The target is a MarR family DNA-binding transcriptional regulator from Eubacteriales.

Target sequence: MEQNLQQQLNTLKRLYKESDDLYRGIASRFGLTDTAFWILYAISHTEGDCTQNDLCNNWFYPVQTINSSVSKLQKEGLVWLETIPGTRNRKRILLTEAGEQFTERIISKIDELEEEAFLMFTDEERETYISLYQRYNENIRRERDRVLGTLTGL

Starting binder sequence: SERFERRLRRFARSLERFLRRHGYRVRRIFEKARAEGLSDAEVLEKLAEARQFFIRRMVPFGERLERIVERAEEE

In silico complex, binder last:
Amino acid sequence: MEQNLQQQLNTLKRLYKESDDLYRGIASRFGLTDTAFWILYAISHTEGDCTQNDLCNNWFYPVQTINSSVSKLQKEGLVWLETIPGTRNRKRILLTEAGEQFTERIISKIDELEEEAFLMFTDEERETYISLYQRYNENIRRERDRVLGTLTGL
Amino acid sequence: SERFERRLRRFARSLERFLRRHGYRVRRIFEKARAEGLSDAEVLEKLAEARQFFIRRMVPFGERLERIVERAEEE
Repeated sequence: MEQNLQQQLNTLKRLYKESDDLYRGIASRFGLTDTAFWILYAISHTEGDCTQNDLCNNWFYPVQTINSSVSKLQKEGLVWLETIPGTRNRKRILLTEAGEQFTERIISKIDELEEEAFLMFTDEERETYISLYQRYNENIRRERDRVLGTLTGL
Repeated sequence: SERFERRLRRFARSLERFLRRHGYRVRRIFEKARAEGLSDAEVLEKLAEARQFFIRRMVPFGERLERIVERAEEE
């Protein structure tokens, strides 16, 4: 039985890095850092209010990274923060008029790019790709807990 | 034809997302009015601003829809 498994895992790691690089390149064409790009994407695709906590929890970003990137977007006149009435300092992130126009331009391009690329798969291939991705993430989570569980005891 | 339908669907989603955000923008005016005790005149001024913002944003959406139609005619 071949070292094929190790080669497959190495290939998978390179593919993740390549995907990250492709998206950083796209963000760069709009004058954005990778994080700023994804914040604008998240706001555009979030139903209701988008808070900094939503970005951290639903998009898996560190708090400090979110705070820094939101501050920069604010400085550039693309977003602003508003305290949600009746809360203890929960803030929602809102697009300015410039932010609405800028985000629409970006998101329309990204929606087209991603949808057309994904449609190059058959329906079955798309369903399989999503299923395997979900299952692999779950398997990694389980093995992380098993293999690294003693470290969390400290 | 399939590309046209996909472009139109993406346009519709973009417009729907903006309309939802704009509905929240209008709703937040009333939240602020209650929290800060704004007069009727102050609320109407904020609503007029929201109206003008909406009108300005509809221009680019109209232009995008026009481009989608023009491209379909070429295809």

All structures and binding outcomes below are computational estimates, and none has been measured.

Under R20M, R25L and F61L, the first candidate's predicted affinity falls below that of its parent, the starting design. On binder helix 1, M20 still rests against target E47 and adds T46, but L25 gives up a faint contact with target L95 and E100. On helix 2, L61 no longer reaches target E104 as phenylalanine did. Lost packing and the removal of two positive charges near an acidic surface may both contribute.

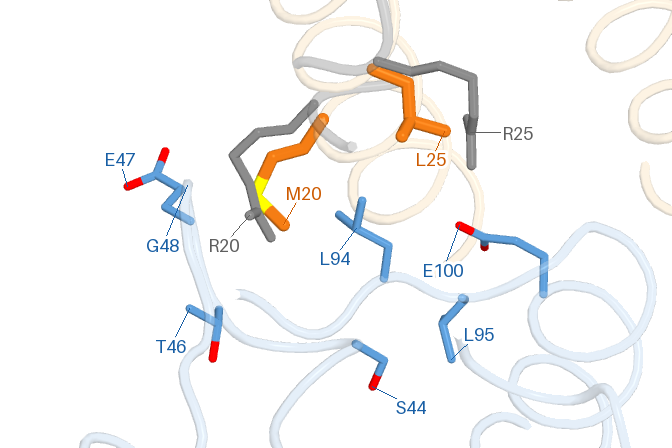
R20M and R25L near target T46, E47, L95 and E100, with old side chains in gray, new ones in orange and target residues in blue. Each close-up shows one of several predicted models, with close polar atoms joined by dashes; some don't hold up in repeat predictions, and the text doesn't count them.

In the computational screen, R10N, R17N and R20E weaken binding greatly, and no reliable complex emerges. In the parent, R10 forms salt bridges with target E115 and E116, while R17 pairs with target D111 and hydrogen-bonds to S44. Asparagine is too short and uncharged to do the same work, and E20 would put an acid beside target E47.

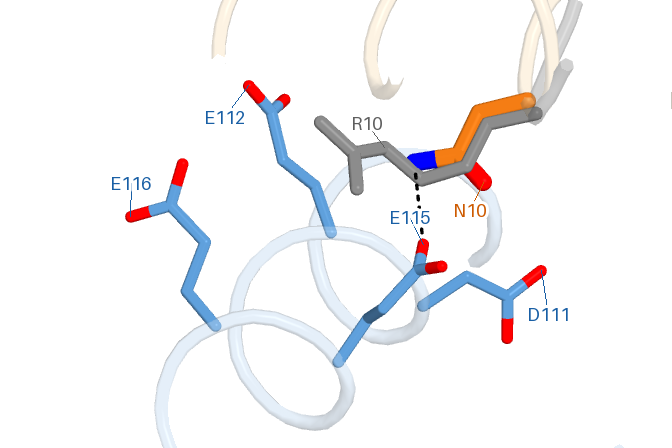
R10N beside target D111, E112, E115 and E116.

With R10K, F18L and R57V, modelled binding moves downward, and the binder's placement becomes uncertain. Lysine keeps the charge at position 10 but lacks arginine's broad guanidinium group, which can span neighboring carboxylates. The other substitutions shrink side chains that lay against target E100, so the cause cannot be narrowed to one.

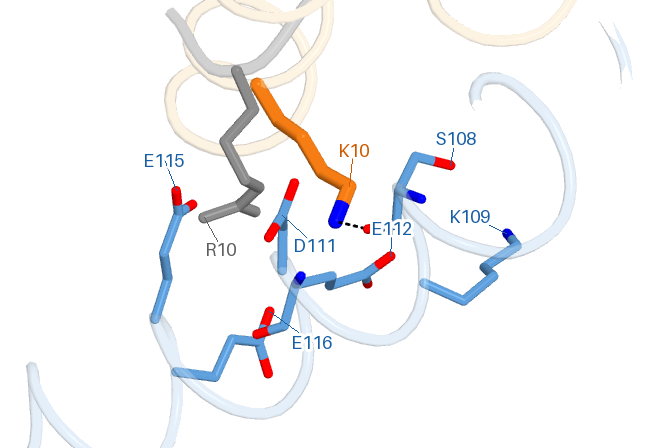
R10K among target D111, E112, E115 and E116.

For Y24F and R57D, the prediction is a steep decline, again without a dependable pose. Y24, which touched target G48, loses only its hydroxyl. Position 57 reverses its charge directly against target E100 and Q101, making repulsion the likelier explanation.

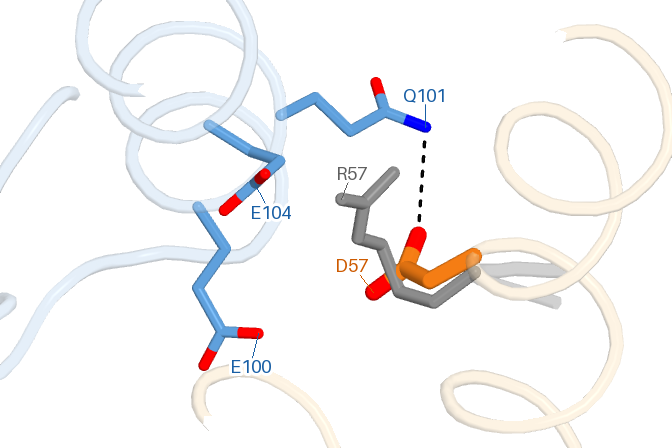
R57D facing target E100, Q101 and E104.

Under R13N, R17H and R56K, computed affinity drops sharply, and the model cannot place the binder with confidence. The three arginines formed salt bridges with target E115, D111 and E97, respectively. Asparagine and a mostly neutral histidine probably cannot replace the first two, though lysine could retain the third.

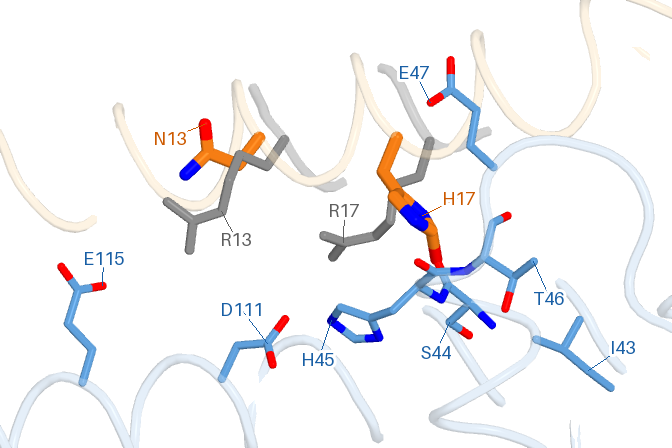
R17H and R13N near target S44, H45, D111 and E115.

The substitutions E16K and A35Y are predicted to strengthen binding, and this candidate becomes the parent. Y35 reaches target P85 and G86, which alanine did not, laying an aromatic ring against the proline. Position 16 makes no lasting contact before or after, but exchanging an acid for a base may suit the negatively charged surface.

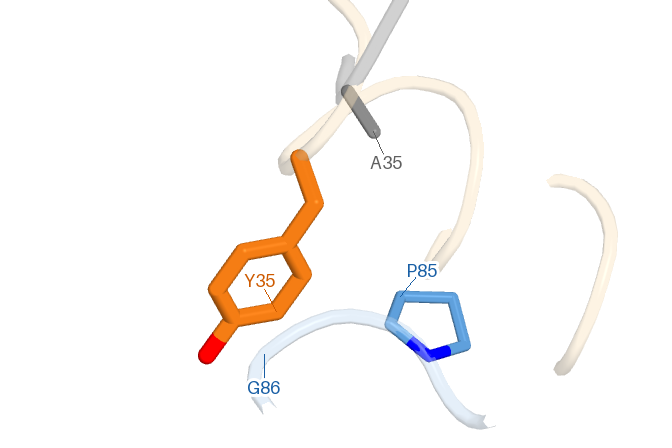
A35Y next to target P85 and G86.

According to the model, R20G, K46Q and R57M move binding upward, and all three are carried forward. M57 keeps the packing against target E100 and Q101, suggesting that a long, uncharged chain suffices there, while Q46 stays off the interface. G20 surrenders a salt bridge with target E47, but binder K16 takes it over, and binder R21 gains a hydrogen bond to the backbone of target T46. Glycine may leave this target loop room to settle closer.

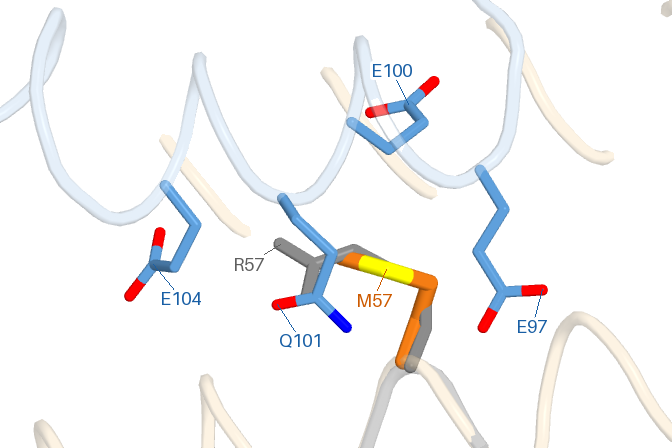
R57M beside target E100, Q101 and E104.

The estimate for Y24A, F53A and M57R is a decline from the parent. A24 retains target G48 but loses D49 and a hydrogen bond to R92, and binder R25 lets go of target L95 and E100. A53 abandons the patch that phenylalanine covered on target T96, E97 and E100. The restored R57 hydrogen-bonds to the backbone of target E100, apparently too little to compensate.

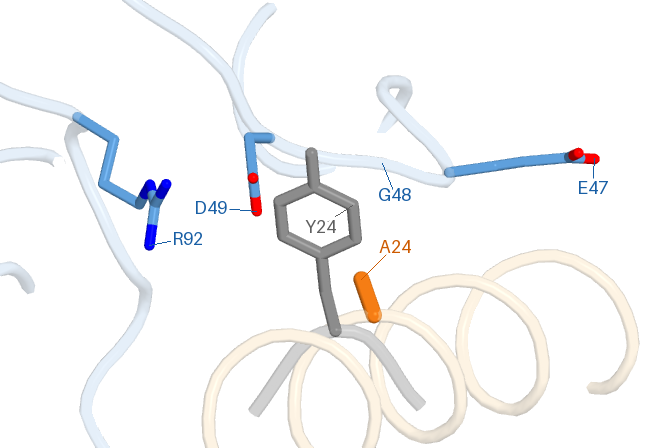
Y24A near target G48, D49 and R92.

Under R25K and R56K, predicted affinity falls steeply, although both charges are conserved. K56 keeps the salt bridge with target E97 but no longer packs against it. K25 loses everything arginine supplied, namely a hydrogen bond to the backbone of target L95 and both packing and charge pairing with E100. Binder R21 also loses its bonds to the backbone of target T46 and E47. Side-chain shape seems to matter along with charge.

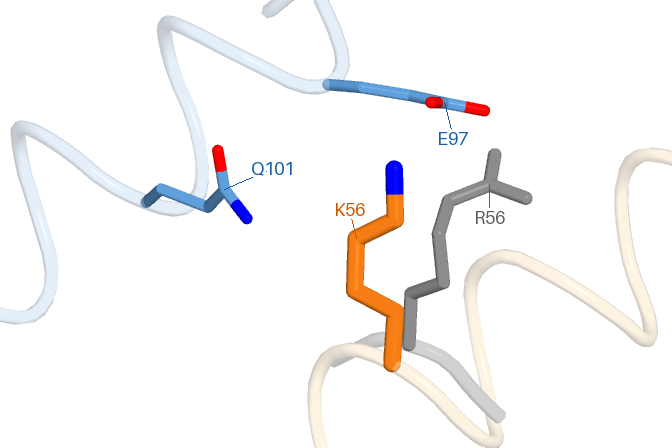
R56K beside target E97 and Q101.

The screen predicts that R10Y and S14Q weaken binding. Y10 lies along the acidic helix and hydrogen-bonds to target E116, but forfeits the salt bridges with E115 and E116. Q14 adds contacts with target S108 and D111. These neutral interactions may be a poor trade for the charge pairs, and binder K16 and R21 also lose bonds to the target loop around E47.

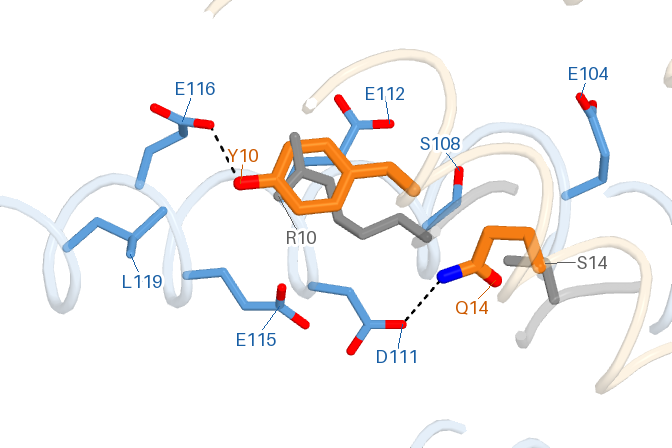
R10Y and S14Q near target S108, D111, E112, E115 and E116.

With H22S and Y24A, modelled binding stays about level, and the parent is retained. Position 22 has no stable target contact with either residue. A24 again loses target D49 and R92, and binder R25 again disengages, while binder R28 gains a salt bridge with D49. Since these losses are tolerated here, the earlier decline with Y24A more likely arose from F53A or M57R. Likewise, R25's lost contacts may not fully explain the result for R25K and R56K.

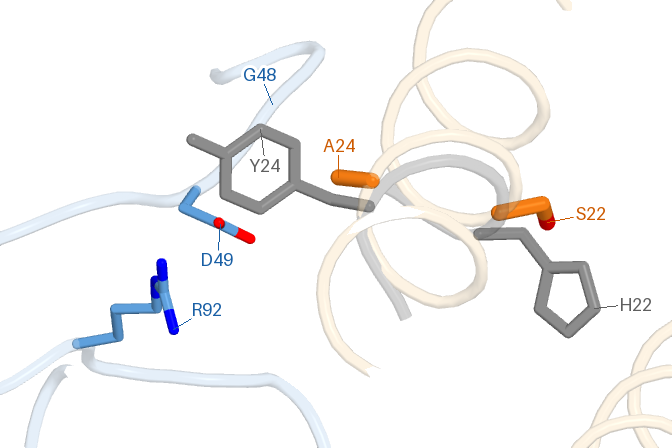
Y24A and H22S, with target G48, D49 and R92.

For R6E, P60V and F61S, the computed result is a large decline. R6 paired with target E116 and packed against L119, whereas glutamate does neither and is probably repelled. On helix 2, V60 loses proline's slight contact with target Q101 and E104, and S61 is too small to cover E104.

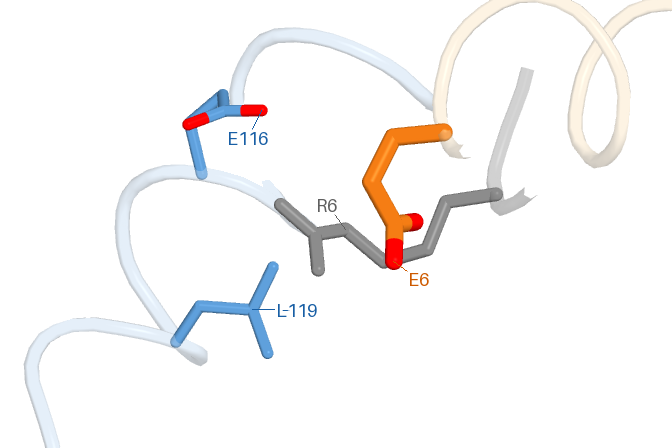
R6E near target E116 and L119.

Under K32R and P60L, predicted affinity rises, giving a new parent. L60 packs against target Q101 and E104, which proline only grazed, and removing a proline should also favor a regular helix. R32 has no persistent target contact, so leucine is the more plausible source of the gain, though it is not tested alone. Binder Y35 leaves target P85 and G86, suggesting that this contact is dispensable.

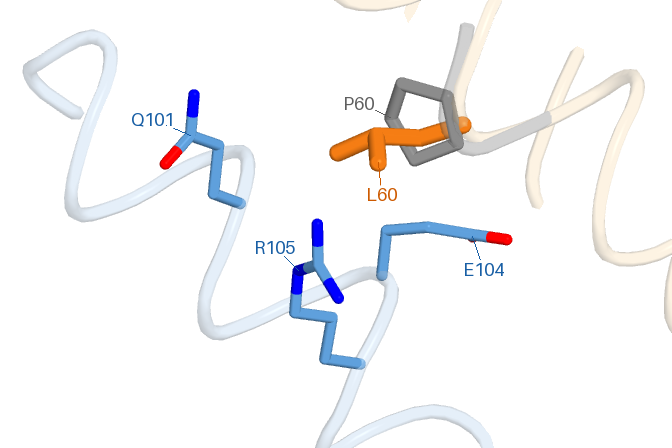
P60L beside target Q101, E104 and R105.

In the screen, R21M and R28H are predicted to weaken binding severely, leaving no trustworthy pose. R21 hydrogen-bonded to the backbone of target S44 and T46 and formed a salt bridge with E100, bonds that methionine's side chain cannot reproduce. R28 packed against target W80 and paired with E82, and histidine has less reach and little charge.

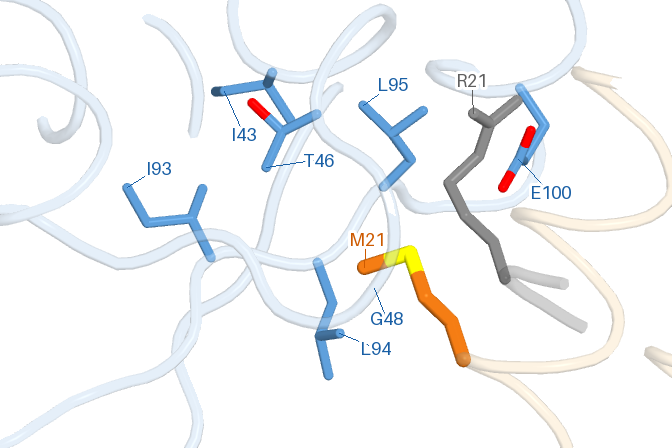
R21M among target I43, T46, L95 and E100.

After R7L and S14R, modelled binding moves far downward. L7 loses only a marginal contact with target E112, while R14 gains a salt bridge with target E104 and packs against S108. The contacts do not explain so large a loss. Crowding at position 14 is one possibility, consistent with the earlier candidate carrying glutamine there.

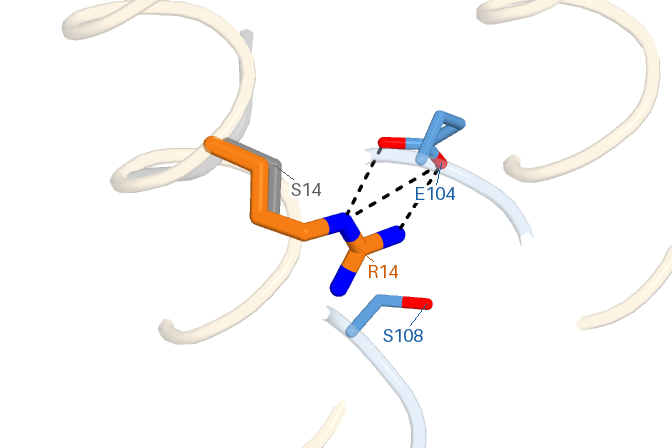
S14R next to target E104 and S108.

The prediction for R6Q, G20V and F61Y is a decline. Q6 keeps target L119 but loses the salt bridge with E116, and Y61 packs against target E104 much as phenylalanine did. V20 presses on target E47, while binder K16 loses its packing there and binder R21 its bonds to the backbone of T46 and E47. Valine may take up room that glycine left for the loop.

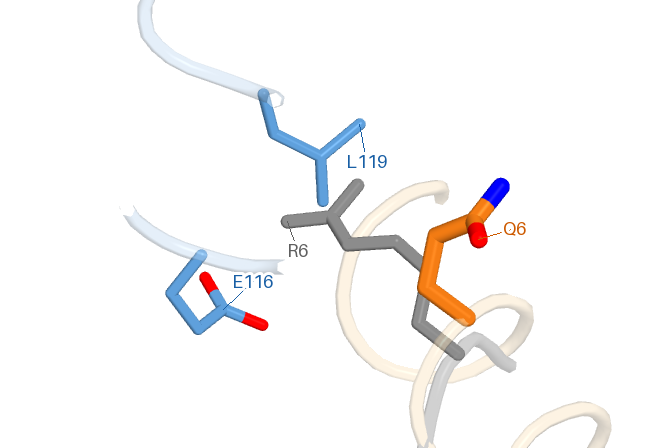
R6Q near target E116 and L119.

Under Y24S and M57R, computed affinity falls sharply. In this parent, Y24 hydrogen-bonds to target E82 and R92 and packs against L94. Serine only brushes target E47, G48 and D49, and binder R25 loses contacts with target L95 and E100. R57 adds a salt bridge with target E104, yet both candidates that restore this arginine fare worse. Methionine may fit better, or Y24 may matter more now than when alanine was tolerated.

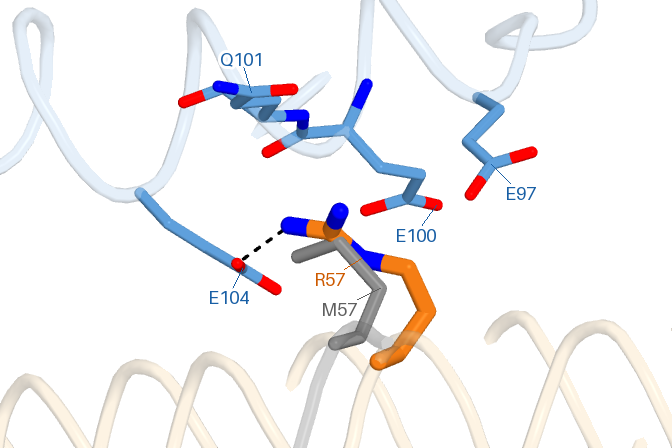
M57R facing target E100, Q101 and E104.

The best design overall carries E16K, R20G, K32R, A35Y, K46Q, R57M and P60L. It has a confidently modelled interface and is predicted to bind far better than the starting design.

Final binder sequence: SERFERRLRRFARSLKRFLGRHGYRVRRIFERARYEGLSDAEVLEQLAEARQFFIRMMVLFGERLERIVERAEEE

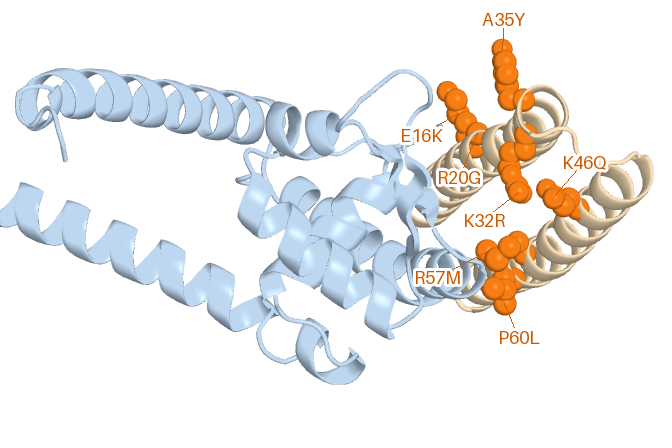
The final complex, with the target in pale blue, the binder in pale orange and side chains that differ from the start as orange spheres.

For this target, the predictions favor long, positively charged side chains along helix 1. Binder R6, R10, R13 and R17 face the acidic helix running from target D111 to E116. R21 links the target backbone at S44 and T46 to E100, supported by R25, while R28 meets target W80 and E82. Lysine at 16 with glycine at 20 suits target E47, and tyrosine at 24 is worth keeping, although alanine is tolerated in one parent.

On helix 2, the predictions favor nonpolar bulk from F53, M57, L60 and F61 against the target surface from T96 to E104, flanked by the salt bridges of R56 and R64. They disfavor acids at 6, 20 or 57, large residues at 14, and replacing the central arginines, even with lysine. Because every candidate combines substitutions, these preferences are inferences from groups of changes, and an added contact does not by itself mean stronger predicted binding.